# Side-chain swaps in a minibinder for a BFN domain-containing protein

The surface the binder covers combines strands, helices and connecting loops, with hydrophobic side chains set among polar and acidic ones. It belongs to a BFN domain-containing protein from Bacillota, and the binder is a 70-residue miniprotein.

Target sequence: MIPVKVKEIAFDIAMNPVLLLTDEAGKRLLPIWIGPFEAHSIALALEGVSIGRPLTHDLLKSVCEQLGAEVKSVVITDVRDGTYYAELHLKINDREAIIDARPSDAVALALRTVSPIYITEKVADYALTPEELYSPETEEARILRLPEEKKLH

Starting binder: RRIFPLSESVSKRTFVEAMQRYRIAIENGSFSSLEELLDSIDNSGLDEETKRLLKALVKKYYEAFEELRQ

Predicted starting complex, target first:
């Protein structure tokens, strides 16, 4: 299994949120498309922003703590037909438990519990270099980089 | 697929905090329409690039939230 970390939340041309995972060397990026609720939750954890009321993932962390479940690791285990699968690896007393989870929820929890994130070799084969991921500027990307007040209406 | 990180001209902390304020307002029913929400962002004190990106993400958030309420 390959250790990874969250680089950032990025966006595609249609402004769909993308979770970027990177190897420790920063040479490969794994893009995972996620929902806007989960993207915001991850971004809050990355920036260390406290909002005074717990989000769903903060509540999930608290439930784990109250029940004595330690988040040992999160693993992005598989990809099939463009869909990524993840697992929470928990330790509960002297027992271990593995729970299927969406990658977005698993990562959001791992950031809050400061738990390691891994990907399998199969998943790592889908990682891209920054050059492959951040293709040369297109017409649409060029428009996005030159916002004008004239984008009225 | 092509991926765009947030521009270096956009403060990530400012963006995330603004997103949280609009998320809460949406959940509380503070806006009667998407148009009213987008106008509120336009009238904020945020810089123009932050407004542009925030409107795009907040629109997706609003649409997703409205589907959950059905």
């Amino acid at each position: 299994m390959i250790p990874v970390k969250v680089k950032e939340i990025a966006f595609d041309i249609a402004m769909n949120p993308v979770l970027l995972l990177t190897d420790e060397a920063g040479k490969r990026l794994l893009p995972i498309w996620i929902g806007p609720f989960e993207a915001h939750s991850i971004a809050l954890a990355l920036e260390g922003v406290s909002i005074g009321r717990p989000l769903t993932h903060d509540l999930l962390k608290s439930v784990c703590e109250q029940l004595g479940a330690e988040v040992k690791s999160v693993v992005i285990t598989d990809v099939r037909d463009g869909t990524y699968y993840a697992e929470l690896h928990l330790k509960i007393n002297d027992r271990e438990a593995i729970i299927d989870a969406r990658p977005s929820d698993a990562v959001a929890l791992a950031l809050r519990t400061v738990s390691p994130i891994y990907i399998t070799e199969k998943v790592a084969d889908y990682a891209l270099t920054p050059e492959e991921l951040y293709s040369p500027e297109t017409e649409e990307a060029r428009i996005l980089r030159l916002p004008e007040e004239k984008k009225l209406h | 697929r092509r991926i765009f990180p947030l521009s270096e001209s956009v403060s990530k902390r400012t963006f995330v905090e603004a997103m949280q304020r609009y998320r809460i307002a949406i959940e509380n029913g503070s806006f009667s329409s998407l148009e009213e929400l987008l106008d509120s962002i336009d009238n904020s004190g945020l810089d123009e690039e932050t407004k542009r990106l925030l409107k795009a993400l907040v629109k997706k958030y609003y649409e997703a939230f409205e589907e959950l309420r059905q």

Every structure and binding outcome here is computed, and none is measured. Each candidate makes a swap in the incumbent, the best design so far, and is compared with it.

## 1. Tyrosine 61 to phenylalanine

Swapping tyrosine 61 to phenylalanine probably makes a better binder, by prediction. The starting design has no reliable placement on the target, whereas Phe61, in the binder's third helix, rests against target Phe37. Removing the hydroxyl plausibly suits this nonpolar neighbour, since a buried hydroxyl needs a hydrogen-bond partner. The candidate becomes the incumbent.

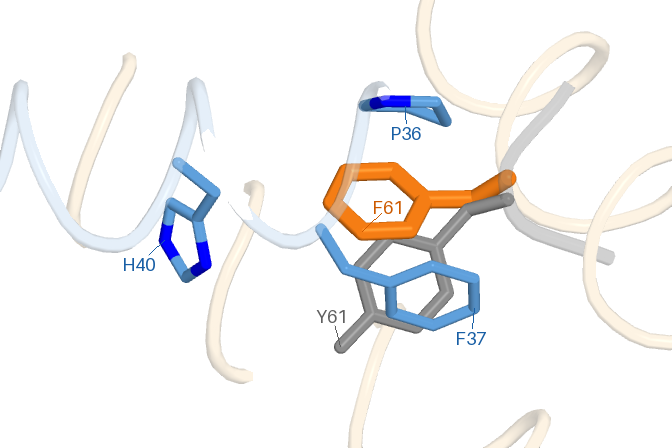
Tyrosine 61 to phenylalanine, with the old side chain in gray, the new one in orange and target Pro36, Phe37 and His40 in blue. These views use one predicted model apiece and draw its polar contacts as dashes; the text goes by what most predictions agree on, which may be fewer bonds.

## 2. Arginine 13 to histidine

Changing arginine 13 to histidine appears to have little effect on predicted binding. Arg13, in the binder's first helix, hydrogen-bonds to the backbone of target Glu47 and lies against target Val49. Histidine keeps only the Val49 contact, suggesting that the hydrogen bond is dispensable. The incumbent stays.

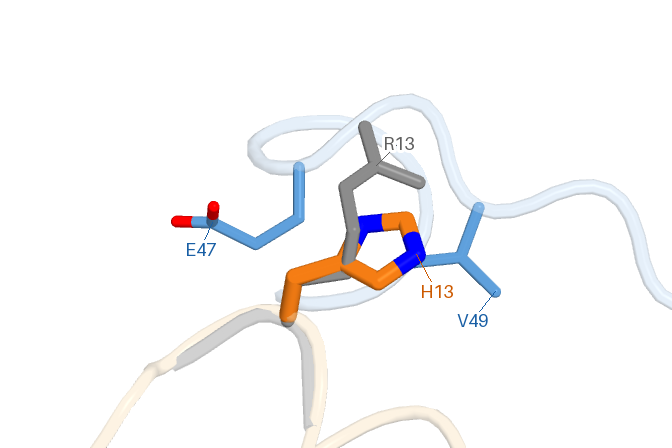
Arginine 13 to histidine, with target Glu47 and Val49.

## 3. Lysine 60 to glycine

With lysine 60 changed to glycine, modelled binding appears diminished. From the third helix, Lys60 hydrogen-bonds to the target's Asn16 and Ala14 backbone while touching its Met15, Asn16 and Pro36. With glycine, the binder can no longer be placed with confidence. Losing the long chain and its amine is a likely cause, though glycine may also loosen the helix. Lys60 is retained.

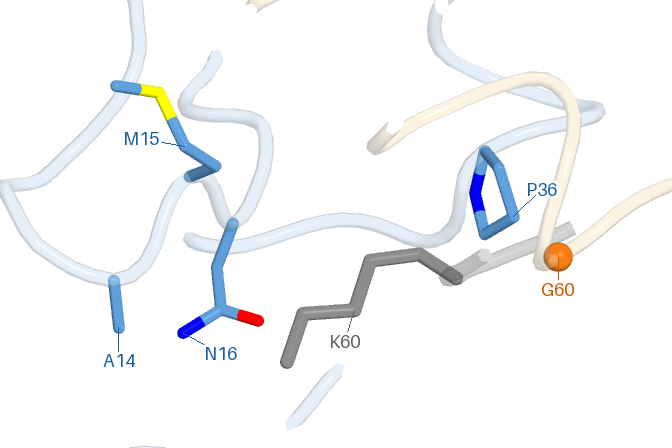
Lysine 60 to glycine, with target Ala14, Met15, Asn16 and Pro36.

## 4. Glutamine 20 to histidine

Carrying the swap of glutamine 20 to histidine, the binder improves on the incumbent in predicted binding. Both residues, in the first helix, hydrogen-bond to target His40 and pack against it and target Ile51. The binder's Arg23 now also meets His40. A rigid ring may fit more snugly than a flexible amide, but the similar contacts leave the reason open. His20 is carried forward.

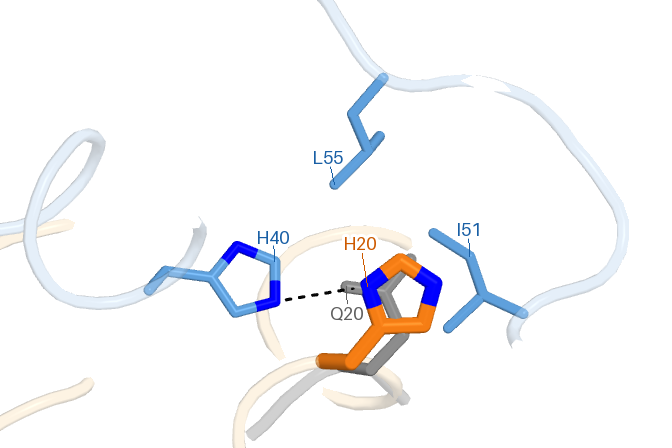
Glutamine 20 to histidine, with target His40, Ile51 and Leu55.

## 5. Phenylalanine 15 to leucine

When phenylalanine 15 is changed to leucine, computed binding should stay much the same. Phe15, in the first helix, only grazes target Phe11, and leucine makes no consistent contact, so there seems little to lose. Nearby, the binder's hydrogen bonding to target His40 rearranges. The incumbent is unchanged.

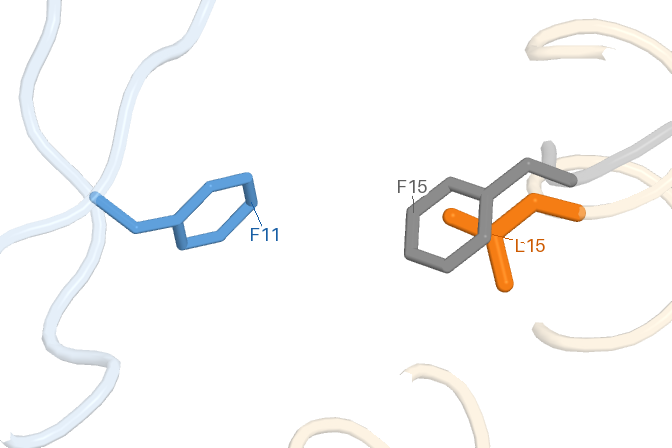
Phenylalanine 15 to leucine, with target Phe11.

## 6. Leucine 53 to tyrosine

Swapping leucine 53 to tyrosine gives a better binder in the prediction. Either side chain reaches target Met15 from the third helix. The binder's Phe61 gains contact with target His40, while its His20 loses a hydrogen bond there. Tyrosine's broad face may cover the methionine better. This candidate takes over as incumbent.

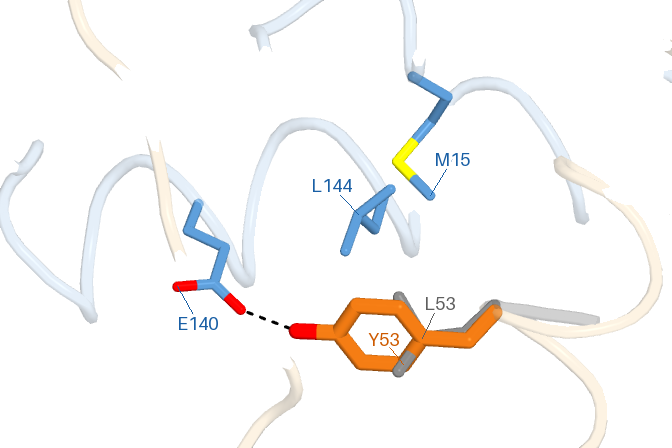
Leucine 53 to tyrosine, with target Met15, Glu140 and Leu144.

## 7. Proline 5 to lysine

Changing proline 5 to lysine appears to impair predicted binding severely. Pro5, in the binder's N-terminal loop, sits against target Tyr134. Lysine instead touches target Glu8, without forming a salt bridge. Proline packs well on aromatic rings and restrains the backbone, and losing either property could explain the drop. Pro5 stays.

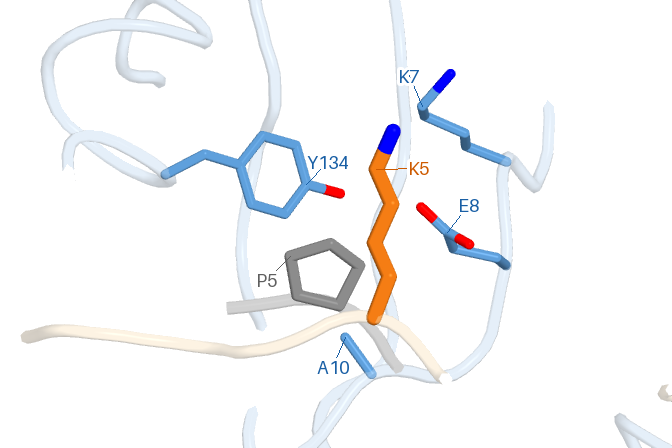
Proline 5 to lysine, with target Lys7, Glu8, Ala10 and Tyr134.

## 8. Isoleucine 3 to asparagine

With isoleucine 3 changed to asparagine, modelled binding appears greatly diminished. Ile3, in the same loop, nestles among target residues including Phe11, Val18, Leu20, Trp33, Leu133 and Tyr134, and forms backbone hydrogen bonds with target Leu133 and Ser135. Asparagine merely brushes the target from Pro136 to Thr138, and the binder's Phe4 loses its backbone bond to target Phe11. A polar amide probably cannot anchor the loop in this hydrophobic pocket. The swap is dropped.

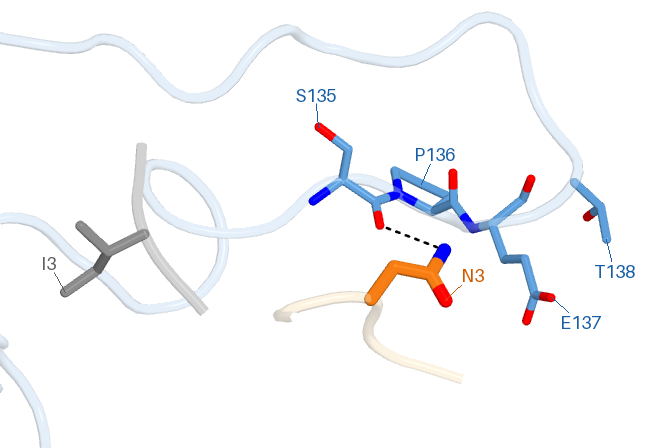
Isoleucine 3 to asparagine, with target Ser135, Pro136, Glu137 and Thr138.

## 9. Leucine 57 to methionine

Carrying the swap of leucine 57 to methionine, the binder surpasses the incumbent in predicted binding. Leu57, in the third helix, contacts target Phe11. Methionine keeps that contact and extends to target Pro17 and Pro36, and the binder's Tyr53 now reaches Phe11 too. The longer, unbranched chain seems to fill nonpolar space that leucine leaves open. Met57 joins the incumbent.

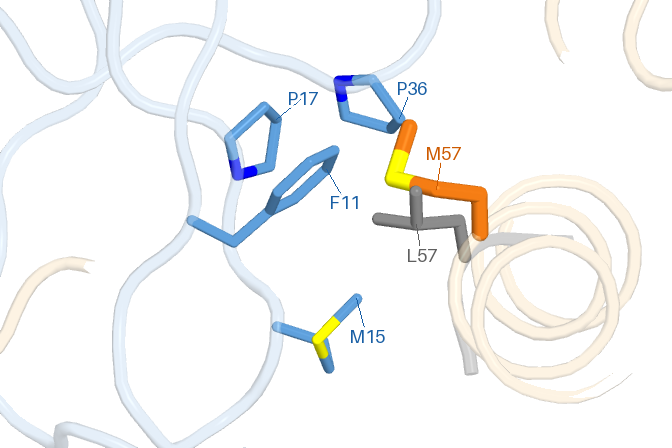
Leucine 57 to methionine, with target Phe11, Met15, Pro17 and Pro36.

## 10. Phenylalanine 4 to methionine

When phenylalanine 4 is changed to methionine, computed binding should hold about level. Phe4, in the N-terminal loop, lies against target Phe11, Asp12 and Arg142. Methionine gives up that packing but preserves the backbone hydrogen bond to Phe11, which may matter more. The binder's Ile3 loses its backbone bonds to the target, while its Arg2 gains one to target Ile13. The incumbent stands.

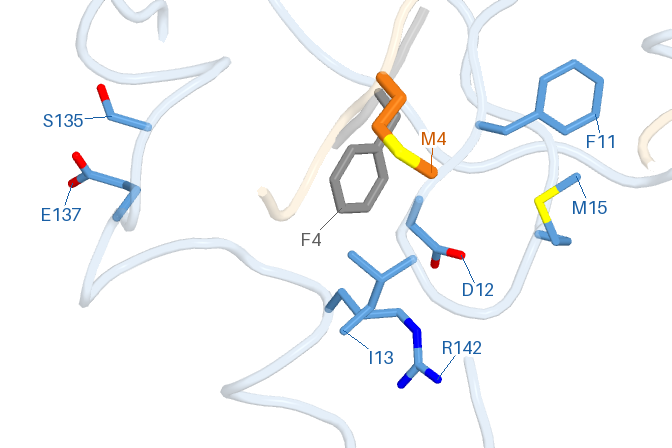
Phenylalanine 4 to methionine, with target Phe11, Asp12, Ile13 and Arg142.

## 11. Proline 5 to lysine

Swapping proline 5 to lysine, now alongside Met57, gives a worse binder in the prediction. Contact again moves from target Tyr134 to target Glu8, and the binder's Lys60 slips off target Met15. The penalty is smaller than before, but its recurrence supports a preference for proline over lysine. The swap is set aside.

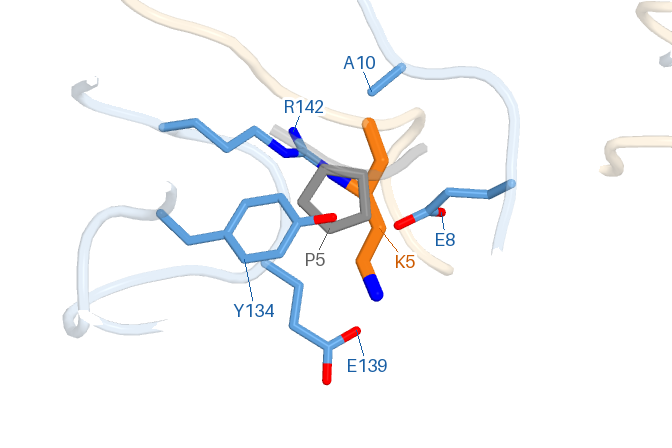
Proline 5 to lysine, with target Glu8, Ala10 and Tyr134.

## 12. Tyrosine 53 to leucine

Returning tyrosine 53 to leucine appears to impair predicted binding. Both side chains touch target Phe11 and Met15, so the local partners do not explain the difference. Farther away, the binder's Ile3 loses its backbone bonds and its contact with target Leu20. The larger ring may help seat the whole binder, consistent with candidate 6. Tyr53 is kept.

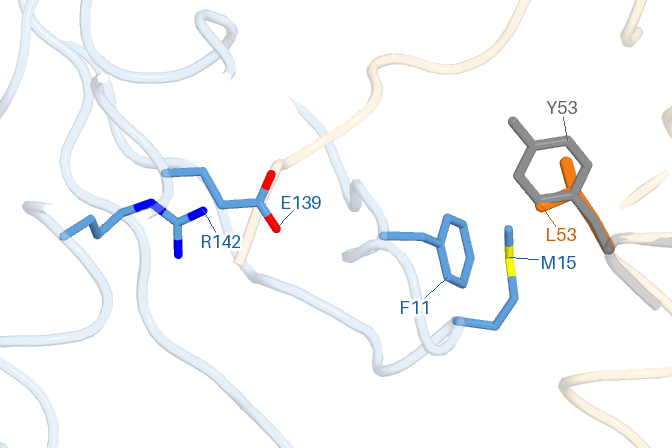
Tyrosine 53 to leucine, with target Phe11, Met15, Glu139 and Arg142.

## 13. Tyrosine 53 to histidine

With tyrosine 53 changed to histidine, modelled binding appears sharply diminished. Histidine also touches target Phe11 and Met15. The binder's Ile3 loses backbone bonds and its Lys60 leaves Met15, but both happen without penalty in candidate 10. Size and hydrophobicity offer a likelier explanation: leucine is smaller than tyrosine, and histidine is both smaller and more polar. The incumbent holds.

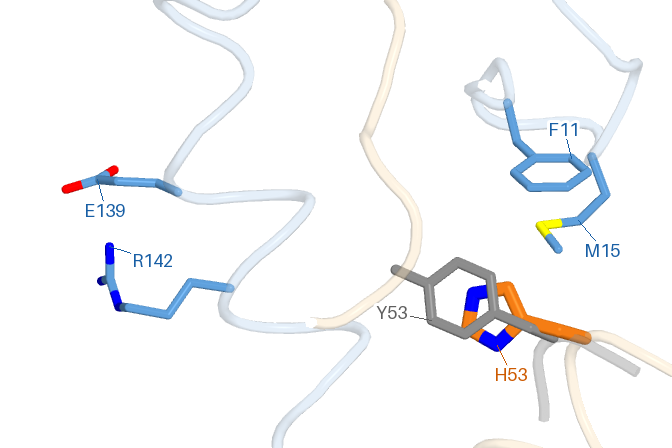
Tyrosine 53 to histidine, with target Phe11, Met15, Glu139 and Arg142.

## 14. Phenylalanine 15 to leucine

Carrying the swap of phenylalanine 15 to leucine, the binder roughly matches the incumbent in predicted binding. Phe15 now packs properly against target Phe11, and leucine again makes no lasting contact. Even this closer ring contact seems to add little, perhaps because other binder residues already cover Phe11. Phe15 stays.

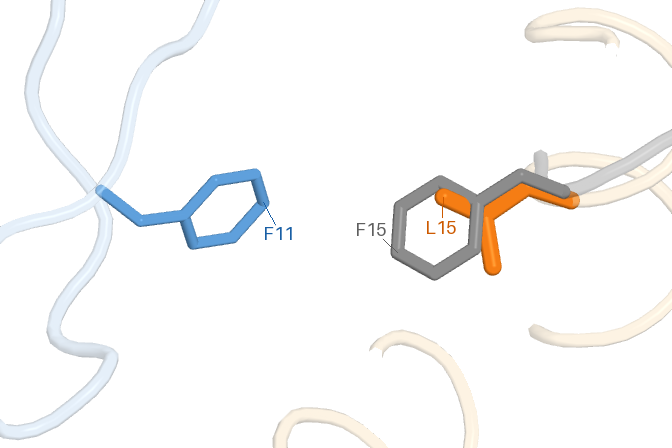
Phenylalanine 15 to leucine, with target Phe11.

## 15. Phenylalanine 4 to arginine

When phenylalanine 4 is changed to arginine, computed binding should persist about unchanged. Like methionine, arginine loses the packing against target Phe11, Asp12 and Arg142 but retains the backbone hydrogen bond to Phe11. Tolerance of such different side chains suggests that this position works mainly through its backbone. The incumbent is retained.

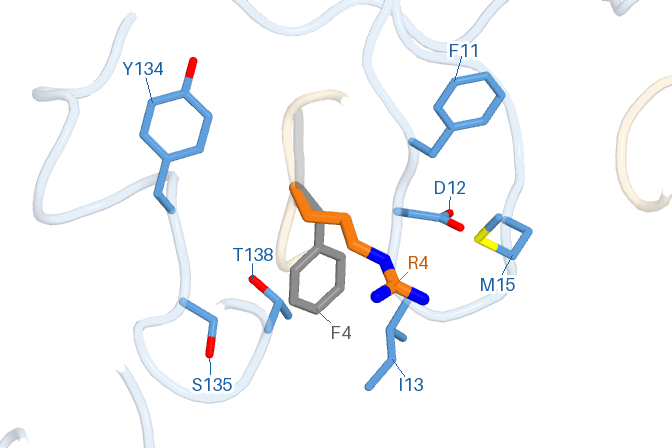
Phenylalanine 4 to arginine, with target Phe11, Asp12, Ile13 and Met15.

## 16. Arginine 23 to tyrosine

Swapping arginine 23 to tyrosine yields a better binder in the prediction. Arg23, in the first helix, touches target Phe37 and hydrogen-bonds to target His40. Tyrosine packs against both rings, which plausibly suits this aromatic patch better than a flexible, charged chain. The binder's His20 regains its hydrogen bond to His40, and its Val16 picks up target Glu47 and Val49. The candidate becomes the incumbent.

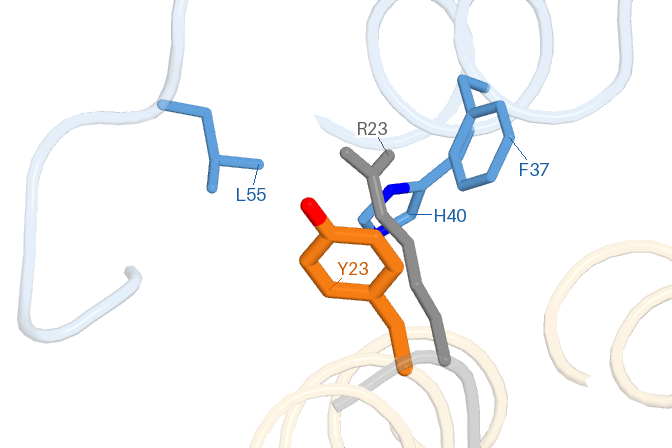
Arginine 23 to tyrosine, with target Phe37, His40 and Leu55.

## 17. Arginine 13 to lysine

Changing arginine 13 to lysine appears to leave predicted binding essentially as it is. Arginine's hydrogen bond to the target's Glu47 backbone disappears, and lysine only skims Glu47 and Val49. Together with the histidine result, this suggests that the position contributes little. Arg13 stays.

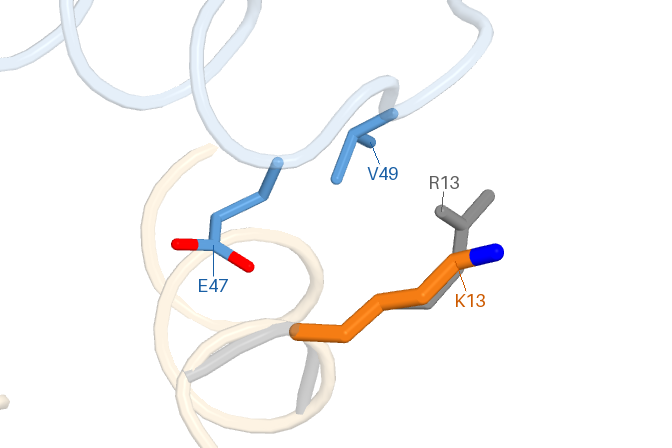
Arginine 13 to lysine, with target Glu47 and Val49.

## 18. Isoleucine 3 to arginine

With isoleucine 3 changed to arginine, modelled binding appears drastically diminished. Ile3 sits among target Val18, Trp33 and Leu133, whereas arginine finds no stable contact. The binder shifts, its Phe4 loses the backbone bond to target Phe11, and its Lys12 forms a salt bridge with target Glu148. As with asparagine, the pocket seems to reject a polar occupant. The swap is discarded.

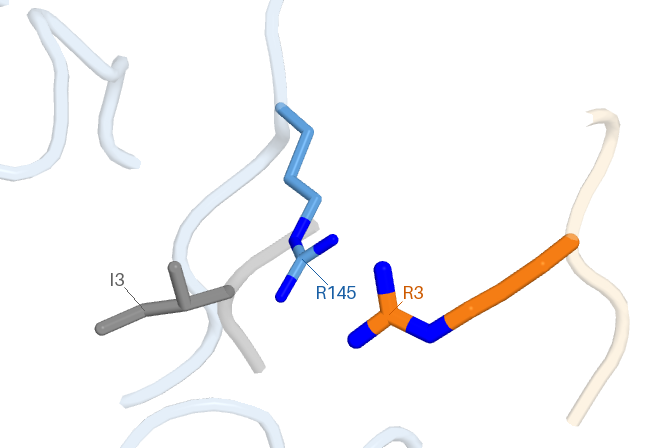
Isoleucine 3 to arginine, with target Arg145.

## The resulting design

Candidate 16 is the best overall, carrying His20, Tyr23, Tyr53, Met57 and Phe61. Its predicted binding is far better than that of the starting design, and its interface is modelled with confidence.

Final binder: RRIFPLSESVSKRTFVEAMHRYYIAIENGSFSSLEELLDSIDNSGLDEETKRYLKAMVKKFYEAFEELRQ

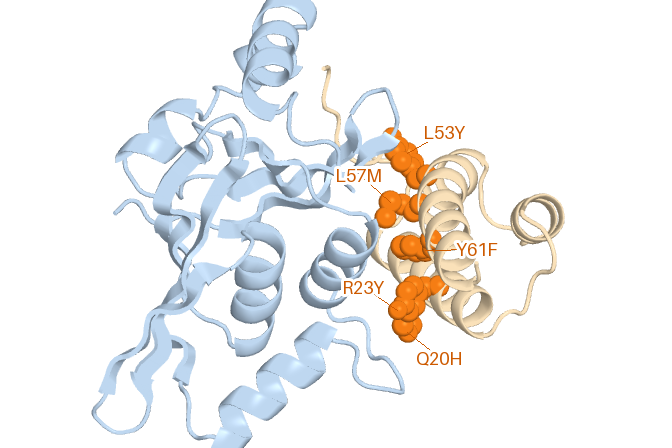
The final complex, with the target in pale blue, the binder in pale orange and the side chains that differ from the start as orange spheres.

## What the predictions favor

In the binder's N-terminal loop, the predictions favor hydrophobic Ile3 in the pocket formed by target Val18, Trp33 and Leu133, and Pro5 against target Tyr134. Between them, position 4 supplies a backbone hydrogen bond to target Phe11 and accepts varied side chains.

In the third helix, they favor a large aromatic Tyr53 over target Phe11 and Met15, and a long, nonpolar Met57 reaching target Pro17 and Pro36. Lys60 supplies both packing and a hydrogen bond to target Asn16. Around target Phe37 and His40, rings are preferred: Phe61 from the third helix, with His20 and Tyr23 from the first. Binder positions 13 and 15 tolerate the alternatives tried.

The binder swaps to avoid, on these predictions, are polar or charged residues at position 3, lysine at 5, leucine and especially histidine at 53, and glycine at 60.